Interviewer: The target is a bacterial ketosteroid isomerase: MTNLEKSTTLLKQAYAAFNARDMEGALSTMHADVEWPNGMEGGTVHGHEGVREYWTRQWGMINPHVGPVSFELDSSGSVVVGVHQVVRDLSGKILLDRMVQHVYSVKEGLIQSMTIRD

The starting binder is an antibody Fv: VH: QVQLQQSGPRLVRPSQTLSLTCAISGDSISNKHVQWSWIRQSPSRGLEWLGRTYYDSSWKDDYAVSVKSRITVNPDTSRNQFTLQLNSVTPEDTALYYCARRDTDYSRKTTLKEYWGQGTLVTVSS VL: QSALTQPASVSGSPGQSITISCTGTSSDVVLIGLVSWYQQHPDKAPKVLLYEVSKRPSGVSSRFSGSKSGNTASLTISGLQAEDQADYHCSSPTLDGYRVFGGGTKLTVL

Predicted starting complex, target first:
């Protein structure tokens, strides 16, 4: 398998776990010192505990769904994922429905970092 | 102890660029656990968040929709400061301008710390 | 029009408790679970009292407490003191990555 194919498999697993609210399944795709964006307040959370705290708070306020629709390598070796993002409130009303890009650094078969690009 | 010291002109003519500087002591502008923001206050609109810059693998910025076409917030790592530039000002941009530092790292067990500059009253008039 | 609505003024007597509300509107999607509260005395910069609804920074009195219900956050000041006379602002991130402030509430201690 190519590095892009291996990374695509890993990232699809991460998105599926997130959408299923499978916290530990999603964290298992990440390095222990992962850097993850705080999409609600800006900035970065760090490590599995940082991500766990961030997602726990997020899921208590909104109900996001992130659907990957494309995967490409960029010139730096990062994986650029086209994502259909639908965010609902906890009653199910759609709050946001848009396309974004997630740019991943994948190292040794695990997610090292992600950034959100509009 | 973190301190934010503001400087810049207090009178700007309409159509010119408003420029303010916020100098940081007791922390680094490259601190990846914080954000550097500009907020303004006027009697008619109250407190108004304008935008921020922060370092997260690269410099990032976010701007309020109301000023997005006119605003830039620039970090200056060599002087440990950040600036506000607001282009094409009108008298409606007259306000008391603040810079601020806010923690954003949820994984830490420290309390949130937020520091504001002293404020700079900027008048936009001919 | 602010995405966060606060009463313009509240008043109370020393020793009483008062509550200031901060309600998100449907026009902007505010994340009320991440609301912060600020105290501002005349001619001073705002000072954070609470963050994430109810968490207090170091050095902030436990007389200041916070809660939320639905799309409304509340700041409660117990044991009201003369130095509590100030303006109070709520602030919250929005889903679009901005921050917004409420219109502010002037507290008068009678």
């Amino acid at each position: 398998m190519t590095n892009l194919e291996k990374s695509t498999t890993l990232l699809k697993q991460a998105y599926a776990a997130f959408n299923a609210r499978d916290m530990e399944g999603a964290l298992s795709t990440m390095h222990a010192d992962v850097e993850w964006p705080n999409g609600m307040e800006g900035g970065t959370v760090h490590g599995h505990e940082g991500v766990r705290e961030y997602w726990t708070r997020q899921w208590g306020m909104i109900n996001p769904h992130v659907g990957p629709v494309s995967f490409e390598l960029d010139s730096s070796g990062s994986v650029v994922v086209g994502v259909h993002q639908v965010v609902r409130d906890l009653s199910g009303k759609i709050l946001l429905d848009r396309m974004v890009q997630h740019v991943y650094s994948v190292k040794e078969g695990l997610i090292q970092s992600m950034t959100i690009r509009d | 102890q973190v301190q934010l010291q503001q400087s810049g002109p207090r009178l700007v003519r309409p159509s010119q660029t408003l420029s303010l500087t916020c100098a940081i002591s007791g922390d680094s502008i490259s601190n990846k656990h914080v954000q550097w923001s500009w907020i303004r206050q006027s009697p008619s609109r109250g407190l108004e968040w304008l935008g921020r810059t922060y370092y997260d693998s690269s410099w990032k910025d976010d701007y309020a929709v109301s000023v997005k076409s006119r605003i830039t917030v620039n970090p200056d790592t060599s002087r440990n400061q950040f600036t506000l530039q607001l282009n094409s000002v009108t008298p409606e941009d007259t306000a008391l301008y603040y810079c601020a530092r806010r923690d954003t790292d949820y994984s830490r067990k420290t309390t949130l710390k937020e520091y504001w500059g002293q404020g700079t009253l900027v008048t936009v008039s001919s | 029009q602010s995405a966060l609505t606060q009463p313009a003024s509240v008043s109370g007597s020393p020793g009483q408790s008062i509550t200031i509300s901060c309600t998100g509107t449907s026009s902007d999607v505010v994340l009320i679970g991440l609301v912060s509260w600020y105290q501002q005395h005349p001619d001073k910069a705002p000072k954070v009292l609470l963050y994430e609804v109810s968490k207090r920074p170091s050095g902030v009195s436990s007389r200041f407490s916070g809660s939320k219900s639905g799309n409304t956050a509340s700041l409660t000041i117990s044991g009201l003191q003369a130095e509590d006379q100030a303006d109070y602002h709520c602030s919250s991130p929005t889903l679009d990555g901005y921050r917004v402030f409420g219109g502010g509430t002037k507290l008068t201690v009678l």

Where do they meet?

Designer: Mainly along the target's strands and loop from E35 to H46, with helix residues R57 and M61 and a hydrophobic strand patch at V87 and L95. Numbering is sequential along each chain. Binder residues carry VH or VL, and all others belong to the target. Every structure and binding effect here comes from computation, not measurement.

Interviewer: VL E52 forms a salt bridge with target R57. How would you characterise the impact of VL E52→D on the bound state?

Designer: It is predicted to be stabilised, so the substitution is carried forward. Aspartate keeps the bridge, despite lying near the like charge of E41, and the backbone of VH T104 gains a hydrogen bond to N38. The shorter side chain may let the interface settle differently.

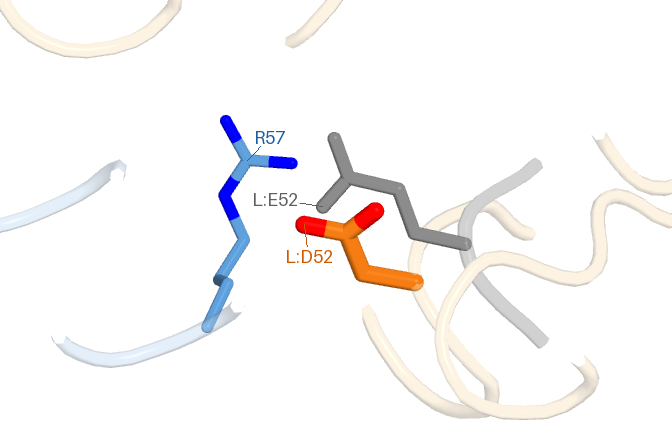
VL E52→D beside target R57, with the old side chain gray, the new one orange and the target blue. Throughout, dashed lines are the polar contacts of just the one model drawn; the description keeps to bonds found in a majority of the models.

Interviewer: VL D28 has no steady target contact, while VL L95 rests against target V87 and L95. Would VL D28→E + VL L95→R strengthen the grip?

Designer: No, the predicted grip is far weaker than in the best design so far. VL E28 gains a salt bridge to K93, but VL R95 touches only target L95. Putting a charge on a hydrophobic patch is the likely cost, though the pair doesn't isolate it.

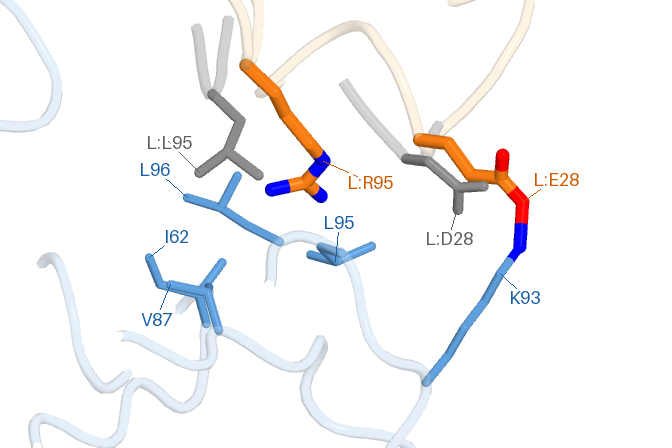
VL D28→E + VL L95→R, with target V87, K93, L95 and L96.

Interviewer: VL L34 nestles against M40, E41, R57 and M61. Is binding preserved in the VL L34→N variant?

Designer: No, predicted binding is greatly reduced, and leucine stays. The variant can't be placed reliably, so its contacts are unknown. A polar amide probably makes a poor partner for the methionines.

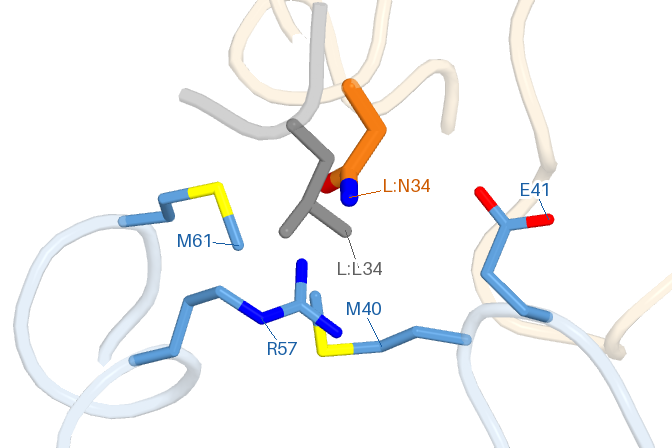
VL L34→N, with target M40, E41, R57 and M61.

Interviewer: VH H33 hydrogen-bonds to E35 and lies along T44, V45 and H46. VH T104 touches G42 and G43 and bonds to N38 and the T44 backbone. How does VH H33→Y + VH T104→N affect the bound state?

Designer: Its computed stability is about the same, so neither is adopted. The tyrosine touches only H46, while the asparagine meets G43 and bonds to the G42 backbone. VH K32 gains a salt bridge to E35. Gains and losses may be cancelling.

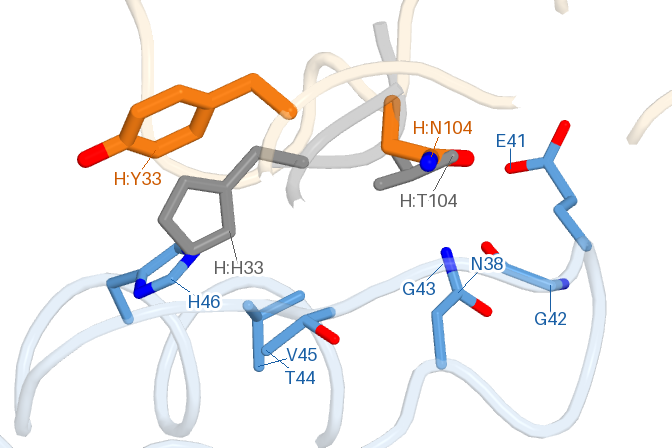
VH H33→Y + VH T104→N, with target N38 and E41 through H46.

Interviewer: VH Y106 hydrogen-bonds to E41 and leans on E53 and R57. Would VH Y106→F tighten the hold?

Designer: No, modelled binding stays roughly where it was, and tyrosine remains. Phenylalanine loses the hydrogen bond but contacts E41, V45, Y54 and R57 on the target, which may compensate for the missing hydroxyl.

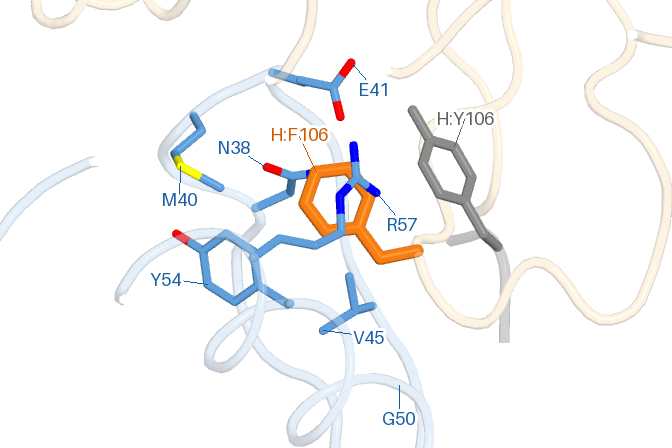
VH Y106→F, with target E41, V45, Y54 and R57.

Interviewer: VH D56 touches T44. Is binding preserved with VH D56→Q?

Designer: Preserved and improved, the prediction says, making this the best design so far. Glutamine contacts P37, T44 and T115 and hydrogen-bonds to the G43 backbone. The likely advantage is a longer, neutral side chain that can donate a hydrogen bond, as aspartate cannot.

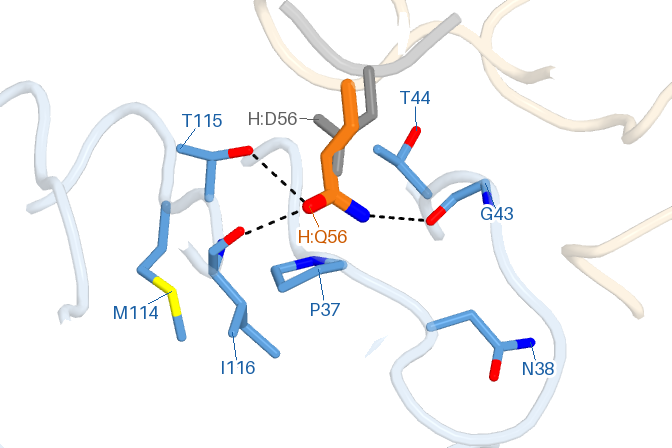
VH D56→Q, with target P37, G43, T44 and T115.

Interviewer: VL L34 still sits against M40, E41, R57 and M61. What does VL L34→F do to the bound state?

Designer: It is essentially unaltered in the model, so leucine is retained. The ring keeps those contacts except E41. Given the asparagine result, hydrophobic character seems to matter more here than exact shape.

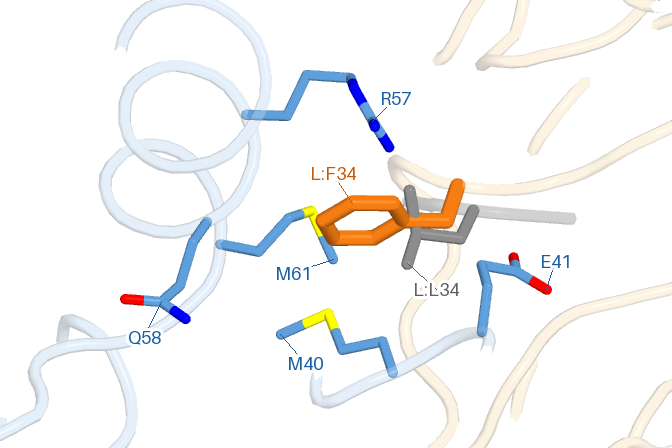
VL L34→F, with target M40, E41, R57 and M61.

Interviewer: VH H33 bonds to E35 and lies against it and T44 through H46, while VH Q35 bonds to the E41 backbone. Would VH H33→Y + VH Q35→N strengthen the grip?

Designer: Yes, it strengthens predicted binding, and both join the best design so far. Tyrosine keeps histidine's contacts and adds a hydrogen bond to H46. Asparagine bonds to the backbone of both E41 and G42. Better hydrogen bonding along this stretch is a plausible reason, but neither substitution can take the credit alone.

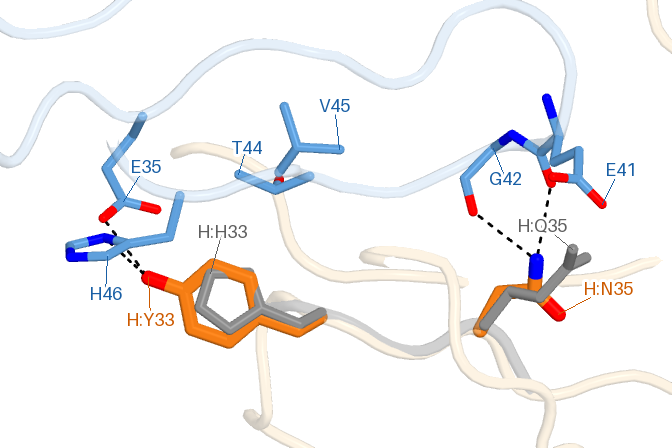
VH H33→Y + VH Q35→N, with target E35, E41, G42 and T44 through H46.

Interviewer: VH Y33 now covers E35 and T44 through H46. VH Q56 touches P37 and T115 and bonds to G43 and T44. Does binding survive VH Y33→D + VH Q56→D?

Designer: It is expected to fall sharply, so the pair is dropped. VH D33 keeps only the H46 hydrogen bond, and VH D56 only touches T44. Short acids cover less surface, and may also be repelled by target E35.

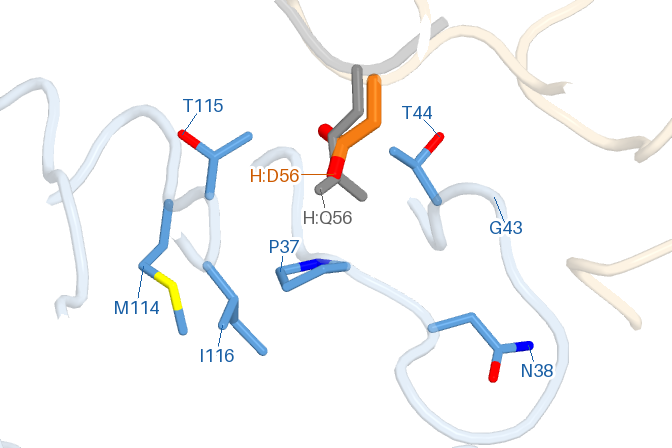
VH Q56→D, with target P37, G43, T44 and T115.

Interviewer: Starting from that same glutamine, against P37, G43, T44 and T115, how would you characterise VH Q56→Y?

Designer: The modelled bound state is destabilised, and glutamine stays. Tyrosine spreads over E35, W36, P37, T44, M114 and T115, bonding to the E35 and M114 backbones. However, the hydrogen bonds to G43 and T44 go, and VH Y33 loses V45. Glutamine's particular fit seems worth more than broader contact.

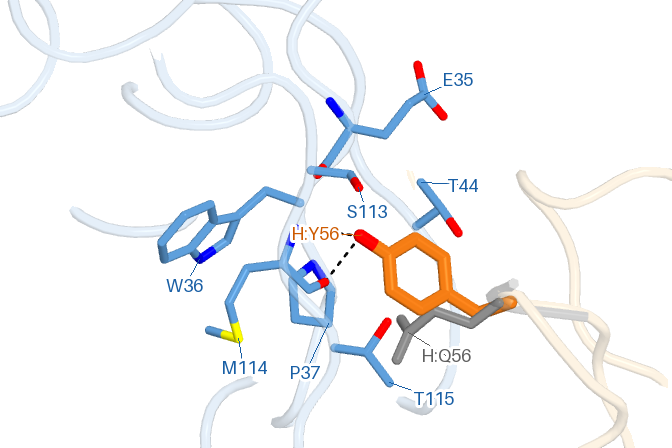
VH Q56→Y, with target E35, W36, P37, T44, M114 and T115.

Interviewer: VH Y54 lies over G42 and G43, and VL G33 just grazes M61. Would VH Y54→N + VL G33→M give a firmer grip?

Designer: No, the computed grip weakens, and neither is kept. Methionine settles against M61, but asparagine touches only G43, and VH Q56 loses P37. Glycines expose flat backbone that suits a ring, so losing the tyrosine may be the cost, although this trial can't clear the methionine.

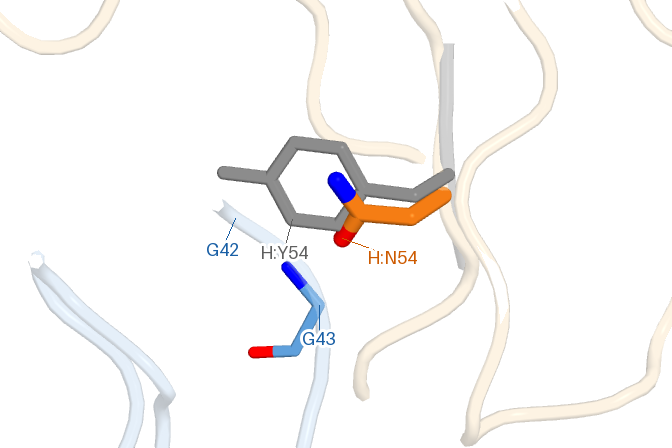
VH Y54→N, with target G42 and G43.

Interviewer: VH K32 makes a salt bridge with E35, and its backbone hydrogen-bonds to T44. Is binding preserved in the VH K32→I variant?

Designer: Yes, essentially preserved in the prediction, though without a gain lysine stays. Isoleucine rests on E35 and T44 and keeps the backbone bonds. The lysine's bridge disappears, as does that between VL D52 and R57. This suggests that a charge at this VH position is dispensable.

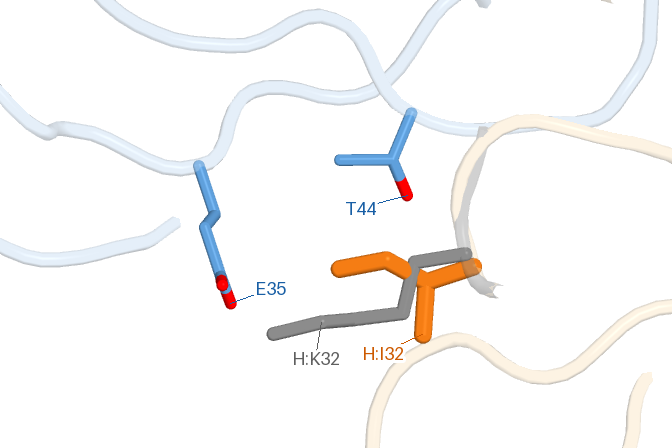
VH K32→I, with target E35 and T44.

Interviewer: VH T104 touches G43, bonds to the T44 backbone and reaches N38 through its own backbone. What is the impact of VH T104→N alone?

Designer: The bound state is predicted to be less stable, so threonine remains. Asparagine still touches G43 but trades those bonds for one to the G42 backbone. VH Y33 also loses E35, and VH K32 its bond to the T44 backbone, so threonine probably helps keep its neighbours aligned. VH H33→Y may have masked this cost in the earlier paired trial, though the background differs.

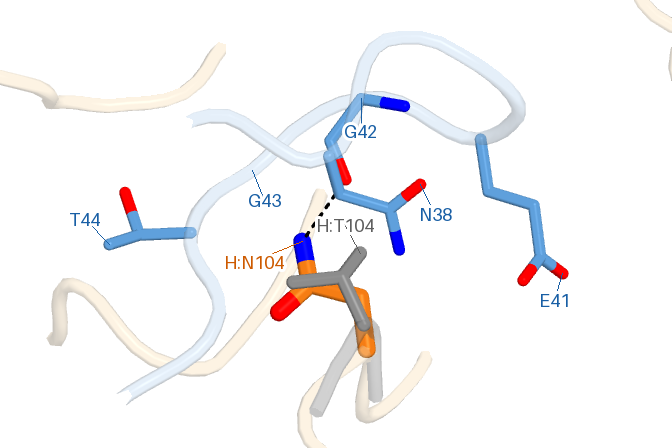
VH T104→N, with target N38, G42, G43 and T44.

Interviewer: VH R52 hydrogen-bonds to the E41 backbone. Would VH R52→H strengthen binding?

Designer: No, expected binding stays about level, and arginine is retained. Histidine only brushes E41 and G42, which suggests that the arginine's hydrogen bond contributes little overall.

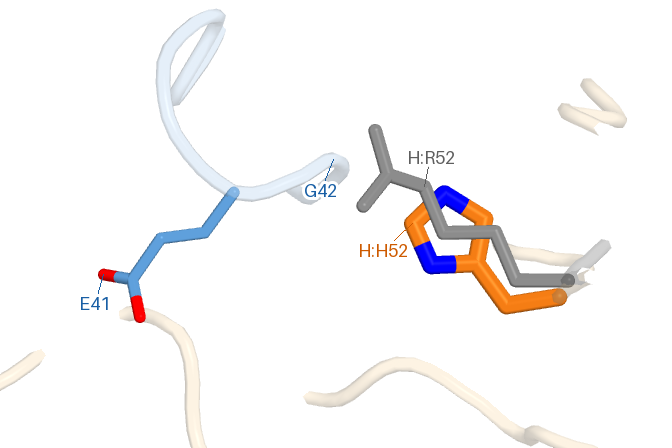
VH R52→H, with target E41 and G42.

Interviewer: VH Y54 covers G42 and G43, and VH S107 touches E49. Is binding preserved with VH Y54→R + VH S107→F?

Designer: No, computed binding is greatly reduced, and both are discarded. Arginine touches only G42, phenylalanine meets V45 and E53 instead of E49, and VH N35 loses its bond to G42. Either the lost ring over the glycines or the new bulk beside the helix could be responsible.

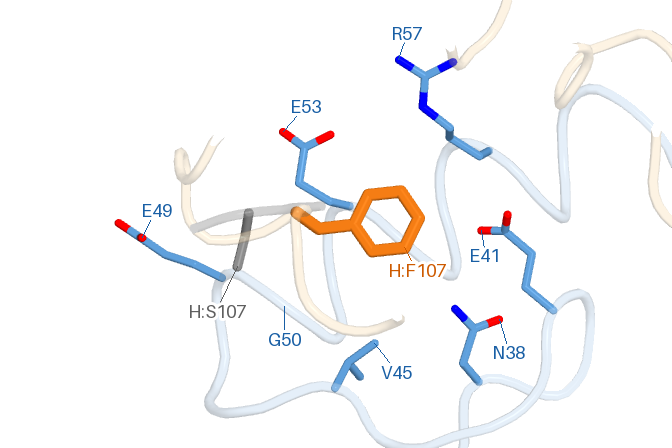
VH S107→F, with target V45, E49 and E53.

Interviewer: VH Y54 still covers those glycines, and VL R99 forms a salt bridge with E41. How does VH Y54→T + VL R99→Y affect the bound state?

Designer: It is destabilised in the model, so the best design so far stands. Threonine touches both glycines, but VL Y99 finds no lasting target contact. VH N35 and VH Q56 also lose their bonds to G42 and G43, respectively. The missing salt bridge is a plausible cause, though it can't be separated from the loss of the VH ring.

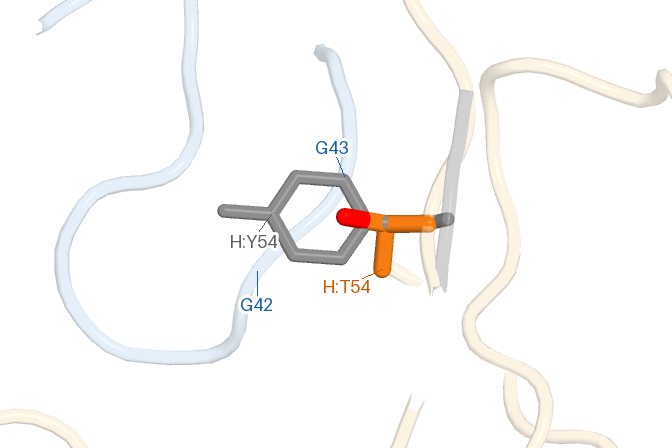
VH Y54→T, with target G42 and G43.

Interviewer: Which design comes out best overall?

Designer: The one carrying VH H33→Y + VH Q35→N + VH D56→Q + VL E52→D. It is predicted to bind far better than the start, with a confidently modelled interface. Its sequence is: VH: QVQLQQSGPRLVRPSQTLSLTCAISGDSISNKYVNWSWIRQSPSRGLEWLGRTYYQSSWKDDYAVSVKSRITVNPDTSRNQFTLQLNSVTPEDTALYYCARRDTDYSRKTTLKEYWGQGTLVTVSS VL: QSALTQPASVSGSPGQSITISCTGTSSDVVLIGLVSWYQQHPDKAPKVLLYDVSKRPSGVSSRFSGSKSGNTASLTISGLQAEDQADYHCSSPTLDGYRVFGGGTKLTVL

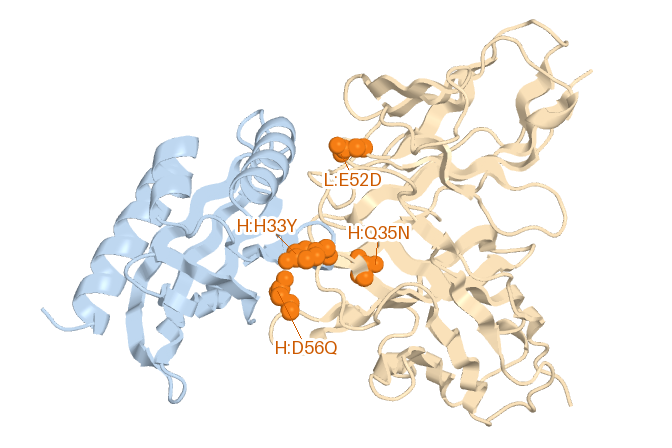
The whole final complex, with the target pale blue, the binder pale orange and the side chains that differ from the start as orange spheres.

Interviewer: What does this target want from a binder?

Designer: The predictions favor neutral hydrogen-bonding side chains fitted closely to the stretch from E35 to H46: VH Y33, VH N35, VH Q56 and VH T104, with the ring of VH Y54 over the glycines. Charges are matched nearby, with VH R102 and VL R99 at E41 and the short acid VL D52 at R57. Hydrophobic side chains suit the rest: VL L34, or phenylalanine there, against M40 and M61, and VL L95 against target V87 and L95. VH K32, VH R52 and VH Y106 each tolerate the replacement tried.

The predictions argue against a polar amide in place of VL L34, asparagine for VH T104, and an acid or bulky ring for VH Q56. Less certainly, because the evidence comes from pairs, they also disfavor an acid for VH Y33, a charge for VL L95, and giving up VH Y54 or VL R99.